# Nanobody mutations at a helical site on an actinomycete sulfurtransferase

An exposed helical alanine, small enough for aromatic rings to gather around it, marks this site on a putative 3-mercaptopyruvate sulfurtransferase from Actinomycetes. The binder is a 116-residue nanobody. All structures and binding effects described here are computed, not measured.

Target sequence: MLDAAAAAEVARRGILLDARATERFEGRTEPIDAVAGHIPGARNAPLDEFTGADGRLLDKERLHAYFASKGVFDSAEVGAYCGSGITAARMALALRQIGVTPAVYVGSWSEWITDPDRPVATGAE

Starting nanobody: EVQLVESGGGQVETGGSLRLSCQASGSILREYVVAWFRQRPGKEREFVATIKWEGGRTTYGSSVKGRFTISRDNAKSTVYLQMNSLKPEDTAVYYCYAFRGPSGSWGQGTQVTVSS

Predicted starting complex, target first:
Amino acid sequence: MLDAAAAAEVARRGILLDARATERFEGRTEPIDAVAGHIPGARNAPLDEFTGADGRLLDKERLHAYFASKGVFDSAEVGAYCGSGITAARMALALRQIGVTPAVYVGSWSEWITDPDRPVATGAE
Amino acid sequence: EVQLVESGGGQVETGGSLRLSCQASGSILREYVVAWFRQRPGKEREFVATIKWEGGRTTYGSSVKGRFTISRDNAKSTVYLQMNSLKPEDTAVYYCYAFRGPSGSWGQGTQVTVSS
Repeated sequence: MLDAAAAAEVARRGILLDARATERFEGRTEPIDAVAGHIPGARNAPLDEFTGADGRLLDKERLHAYFASKGVFDSAEVGAYCGSGITAARMALALRQIGVTPAVYVGSWSEWITDPDRPVATGAE
Repeated sequence: EVQLVESGGGQVETGGSLRLSCQASGSILREYVVAWFRQRPGKEREFVATIKWEGGRTTYGSSVKGRFTISRDNAKSTVYLQMNSLKPEDTAVYYCYAFRGPSGSWGQGTQVTVSS
């Protein structure tokens, strides 16, 4: 489990994945939380990019290619967060199928924004 | 729908080099990631390398890192896999896979054989 400080460290030293919808990550819309955007240094890996139309995870080969493209195999430190919990668990299951056990920031975006001194990024990066 | 054709396979001695090509035809690749996979005899298909079409970020499987280089030529809609310092365990059918989100297309594969 990661707290906010540890999540920031993973974003800096490793690979931190944000499982929320791209428009929320980029800061274009935020229907749930008071602040739009993402944890600086995080990479967006929204749920609908690694699940099929039937709601099931993609097969192992496609998950491998997908998360490799997000840089997951470039570092031993991989973290995951979302808005408030469930989607990050789905991402953790997907990563485990390809041999990666991420550390989860359970507080996620909704906790990150409770401290106004924490930085916020917008856009694709 | 993207269609993919691999070429450049063949037989080569241990320590040698080969360059594989993956020619894409059909739709625009701008939002795609292109990957190489390989299937060694009697094994499941395994990840080799990826390149994001936009921006060119690359990643590699641990068994090929430092020996293989993935690259692209946007004008030719082609992705390359330069394979150097080849070993007998690199013998496999190599497949190109292009994807955007959950949707993707496989090529039919090209055989690489590395002899002792």

Numbering is sequential along each chain, with no antibody scheme. In the starting model, binder Phe37, Phe47, Tyr97 and Phe99 surround that alanine, target Ala65, while binder Arg45 forms a salt bridge with target Glu61. All mutations are in the binder, and each variant is made from the current lead and compared with it.

## Phe99Trp

Phe99 in CDR3 rests against target Ala65 and Tyr66. With tryptophan there, predicted binding worsens sharply. No reliable complex emerges, possibly because the larger indole does not fit against the helix. The starting design remains the current lead.

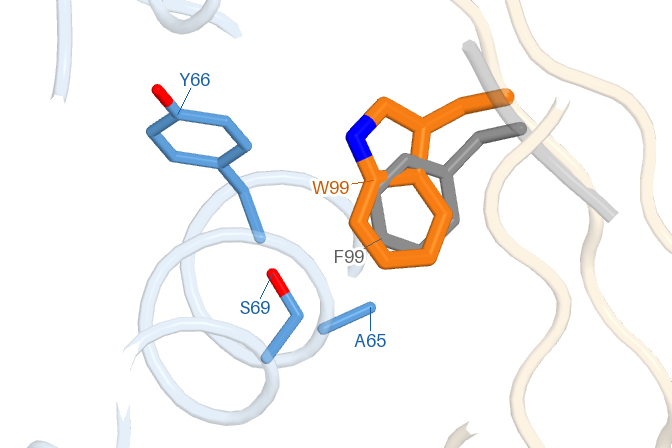
Phe99Trp is shown near target Ala65, Tyr66 and Ser69, with the old side chain gray, the new one orange and target residues blue. Only one of the repeated predictions is pictured each time, with dashes for its possible hydrogen bonds; the text counts only contacts that most of the models share.

## Pro102Ala

Pro102 in CDR3 lies against target Glu49 and Leu58. Its replacement by alanine registers as a predicted affinity gain. Ala102 keeps both contacts and adds a backbone-to-backbone hydrogen bond with Glu49, plausibly because alanine has the amide hydrogen that proline lacks. This variant becomes the current lead.

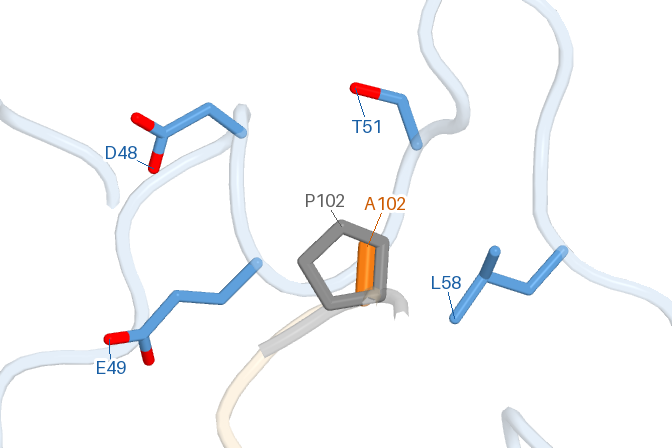
Pro102Ala is shown with target Asp48, Glu49, Thr51 and Leu58.

## Tyr97Phe and Gly101Thr

In CDR3, Tyr97 contacts target Arg62, and Gly101 grazes target Glu49. The computed verdict on mutating both is strongly unfavorable, and the pair is dropped. The nanobody can no longer be placed with confidence. Losing a hydroxyl near Arg62 or restricting a flexible glycine position could each be responsible.

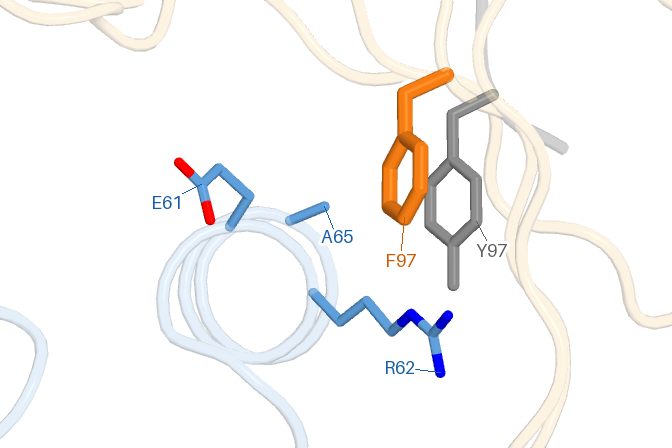
Tyr97Phe is shown with target Glu61, Arg62 and Ala65.

## Ala35Gly

Ala35 in CDR1 makes only marginal contact with target Ala65. If glycine is introduced, binding is expected to weaken greatly, so alanine stays. The model finds no dependable binding mode. So slight a contact hardly explains this, although the methyl group may support neighboring binder side chains.

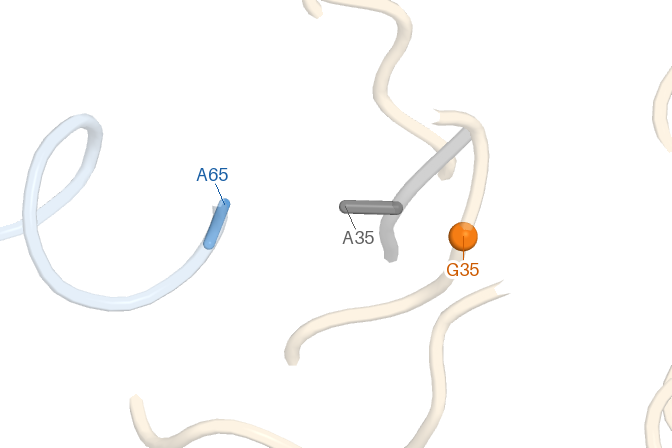
Ala35Gly is shown with target Ala65.

## Val33Thr and Ala102Phe

Val33 in CDR1 sits against target Ser69, while Ala102 hydrogen-bonds to target Glu49 and touches Leu58. The modelled interface with both mutations is far poorer than that of the current lead, and neither is kept. With no credible complex to inspect, crowding by the phenyl ring is a reasonable guess, but Val33Thr may contribute.

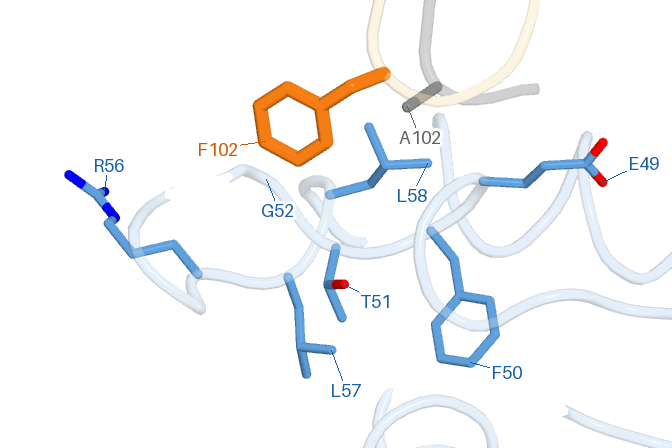
Ala102Phe is shown with target residues including Glu49, Phe50, Thr51 and Leu58.

## Lys52Ile and Glu54Asp

Neither Lys52 nor Glu54, both in CDR2, holds a steady target contact in the current lead. With isoleucine and aspartate, the nanobody is predicted to rank higher as a binder, and both mutations carry forward.

Ile52 now meets target Ser69, while Asp54 stays unengaged. Binder Arg57 trades a salt bridge with target Asp74 for contact with target Lys70, and binder Thr59 gains a hydrogen bond to the backbone of target Ala68. Replacing a positive charge near Lys70 with a nonpolar surface may help, but the two mutations are not tested separately.

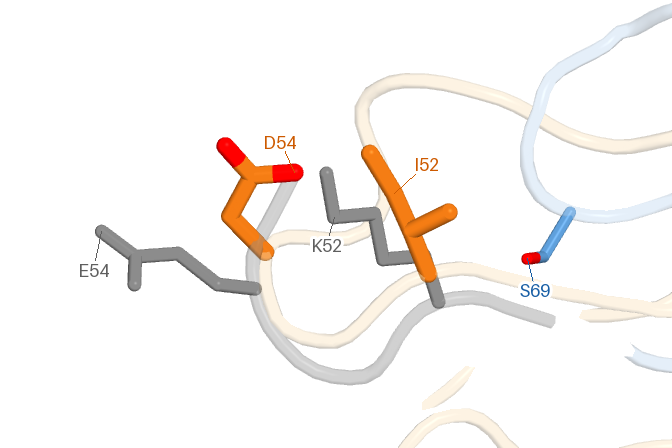
Lys52Ile and Glu54Asp are shown with target Ser69.

## Arg30Ser

Arg30 in CDR1 has no persistent contact with the target. On mutation to serine, predicted binding holds about level. Ser30 also finds no partner, which suggests a position outside the interface. The current lead keeps arginine.

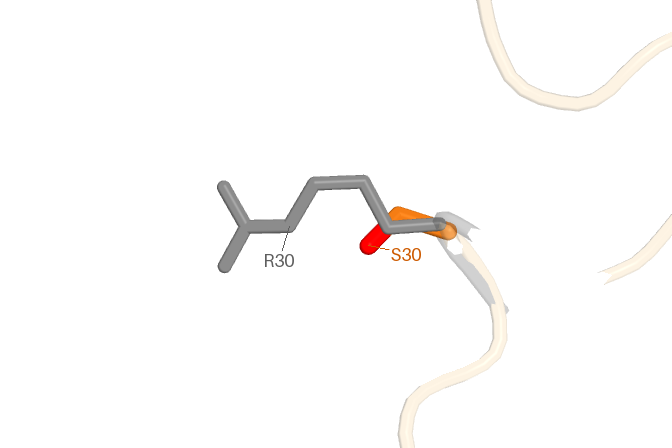
Arg30Ser is shown with no target residue close enough to draw.

## Thr50Leu, Tyr97Gln and Ala102Val

Thr50 in CDR2 contacts target Ala68. Tyr97 hydrogen-bonds to target Arg62 and lies against it and Ala65, and Ala102 engages target Glu49 and Leu58. The three mutations together signal a large predicted affinity loss and are discarded.

No trustworthy complex results. Glutamine removes an aromatic ring from the helix face, while leucine and valine add bulk at existing contacts, so any of the three could disturb the fit.

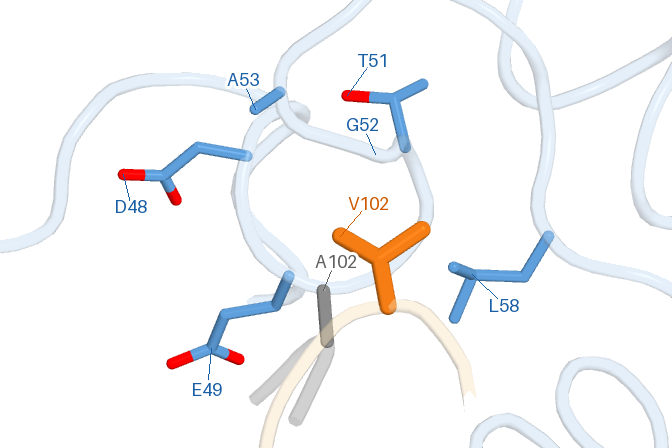
Ala102Val is laid onto the earlier design's pose, near target residues including Glu49, Thr51 and Leu58.

## Ile52Tyr and Arg57Lys

In CDR2, Ile52 touches target Ser69. Arg57 hydrogen-bonds to the Ser69 backbone and leans on target Lys70, close to the like charge of target Arg43. The predicted effect of the pair is strongly unfavorable, and the current lead stands.

Tyr52 contacts Ser69 and bonds to its backbone, but Lys57 retains only the proximity to Arg43. Binder Thr59 also loses its bond to target Ala68. These losses probably outweigh the new bond, although either mutation could cause them.

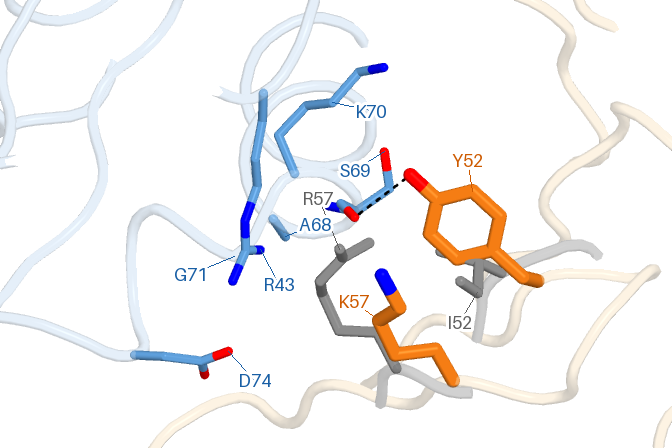
Arg57Lys and Ile52Tyr are shown with target residues including Arg43, Ala68, Ser69 and Lys70.

## Ile28Pro, Trp53Pro and Ala102Pro

Ile28 in CDR1 and Trp53 in CDR2 lack stable target contacts, whereas Ala102 bonds to the backbone of target Glu49. If all three become proline, binding is expected to weaken, so the variant is set aside.

Pro102 still touches target Glu49 and Leu58 but loses the hydrogen bond, and the other prolines make no steady contact. This mirrors Pro102Ala and points to position 102, without excluding effects on loop shape elsewhere.

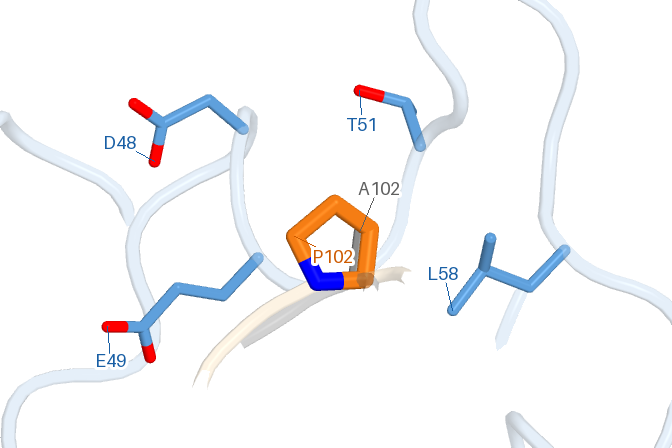
Ala102Pro is shown with target Asp48, Glu49, Thr51 and Leu58.

## Thr50Ile and Phe99Tyr

Thr50 adjoins target Ala68, and Phe99 covers target Ala65 and Tyr66. The computed interface for the double mutation is much worse than that of the current lead, which is retained. The nanobody has no well-defined placement. Both mutations enlarge side chains facing the helix, so crowding is a possible cause.

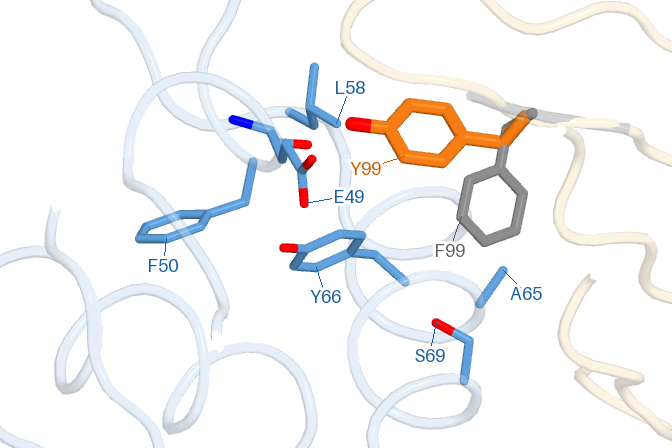
Phe99Tyr is laid onto the earlier design's pose, near target residues including Leu58, Ala65 and Tyr66.

## Val34Ala, Trp53Pro and Thr58Ile

Val34 in CDR1 and Trp53 in CDR2 have no lasting target contacts, and Thr58 in CDR2 just brushes target Asp74. With these mutations, the variant is predicted to bind better than the current lead and replaces it.

None of the new residues steadily touches the target, so the contacts do not explain the gain. A change in loop shape or internal packing is possible, and no single mutation can be credited.

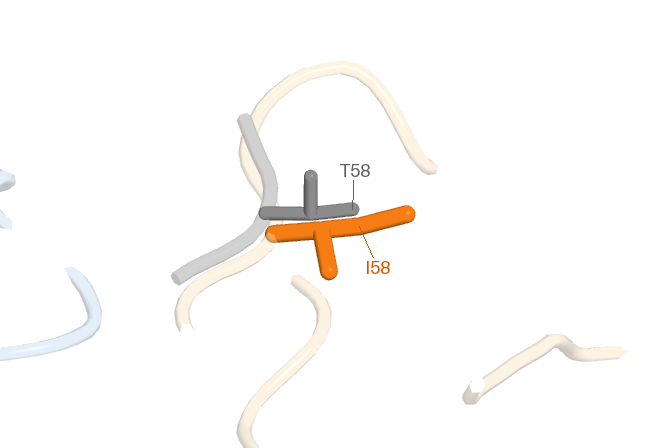
Thr58Ile is shown with no target residue near enough to draw.

## Thr59Asp, Gly101Asp and Gly104Ser

Thr59 in CDR2 bonds to the backbone of target Ala68 and touches both it and Phe73. In CDR3, Gly101 skims target Glu49, and the Gly104 backbone hydrogen-bonds to target Arg62. With all three mutated, predicted binding falls steeply, and none carries forward.

The bound arrangement becomes uncertain. Aspartate cannot replace threonine as a hydrogen-bond donor, Asp101 may repel Glu49, and serine may distort the backbone at 104. These possibilities remain unresolved.

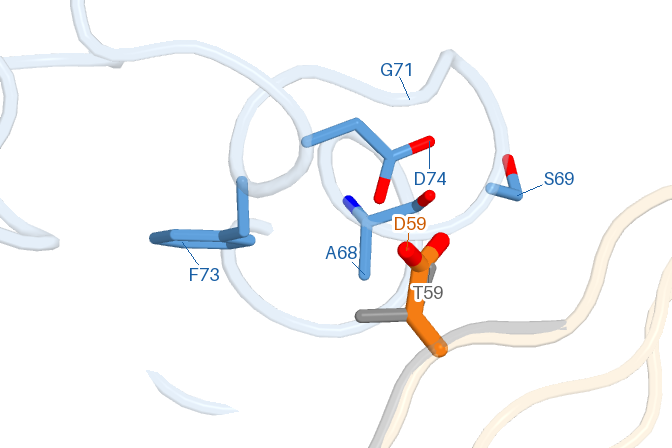
Thr59Asp is laid onto the earlier design's pose, near target residues including Ala68, Phe73 and Asp74.

## Phe99Tyr

Phe99, still against target Ala65 and Tyr66, is now mutated to tyrosine alone. The result is a large predicted affinity loss with no convincing complex, so phenylalanine stays. One added hydroxyl is enough, even without Thr50Ile. Together with Phe99Trp, this suggests a snug space that accepts little extra size or polarity.

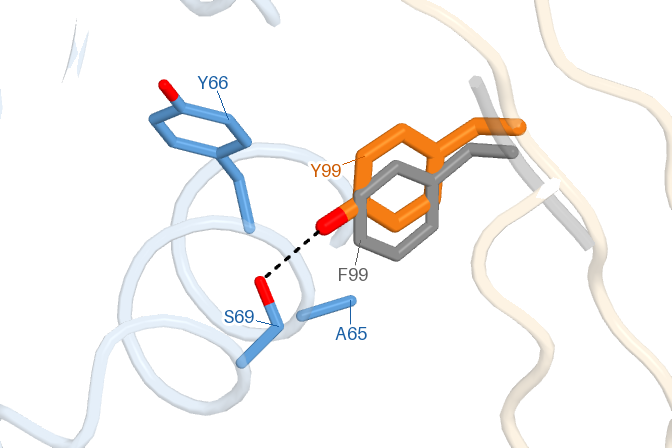
Phe99Tyr is shown with target Ala65, Tyr66 and Ser69.

## Arg30Ser, Val33Ser and Gly56Ser

Val33 rests on target Ser69, while Arg30 in CDR1 and Gly56 in CDR2 have no regular target partner. The computed verdict on the three serines is roughly neutral, leaving the current lead unchanged. Ser33 scarcely reaches Ser69, but binder Phe99 gains contact with that residue, which may compensate.

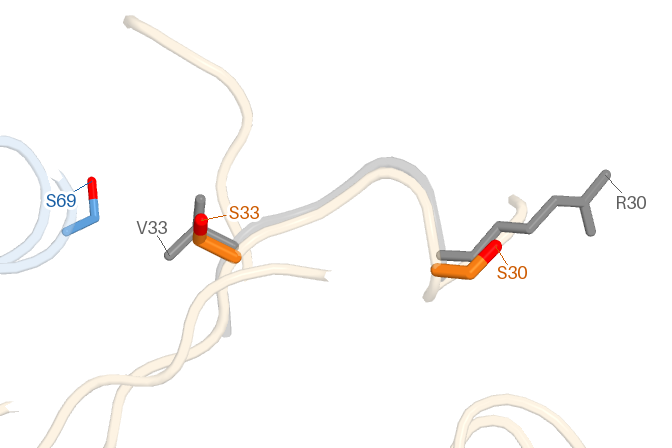
Val33Ser and Arg30Ser are shown with target Ser69.

## The final design and what the predictions favor

The best design overall carries Val34Ala, Lys52Ile, Trp53Pro, Glu54Asp, Thr58Ile and Pro102Ala. It is predicted to bind far better than the starting nanobody, and its interface is modelled with confidence.

Final nanobody: EVQLVESGGGQVETGGSLRLSCQASGSILREYVAAWFRQRPGKEREFVATIIPDGGRITYGSSVKGRFTISRDNAKSTVYLQMNSLKPEDTAVYYCYAFRGASGSWGQGTQVTVSS

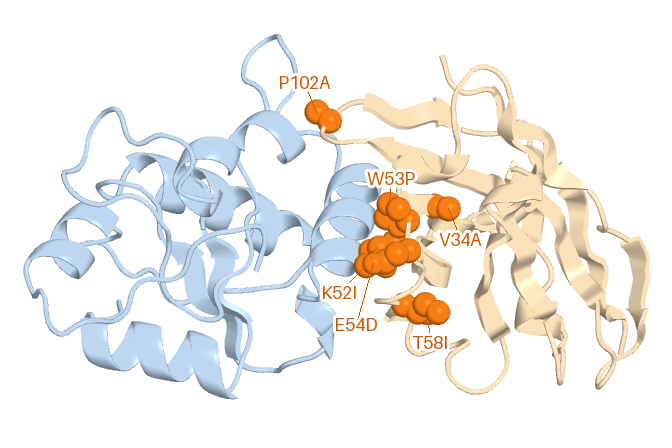
The final complex is shown with the target pale blue, the binder pale orange and side chains that differ from the start as orange spheres.

The predictions favor an aromatic cluster around target Ala65, formed by binder Phe37, Phe47, Tyr97 and Phe99, with a compact Thr50 alongside. The evidence is clearest at 99, where phenylalanine far outperforms tyrosine and tryptophan. Nearby, binder Arg45 and Trp106 engage target Glu61, while Tyr97 and the Gly104 backbone bond to target Arg62. The framework contacts are not tested by mutation.

At the edges of the site, the models favor hydrogen bonds to the target backbone: binder Ala102 to Glu49, Arg57 to Ser69 and Thr59 to Ala68. Position 102 appears to suit a small residue with a free backbone amide, and a nonpolar isoleucine at 52 fits beside target Ser69. Binder positions 30, 33 and 56 tolerate serine.

The predictions argue against proline at 102, glycine at 35 and a larger or more polar ring at 99. Less certainly, because these mutations occur only in combinations, they also disfavor added bulk at 50, 101, 102 or 104, tyrosine at 52, and replacement of Arg57, Thr59 or Tyr97.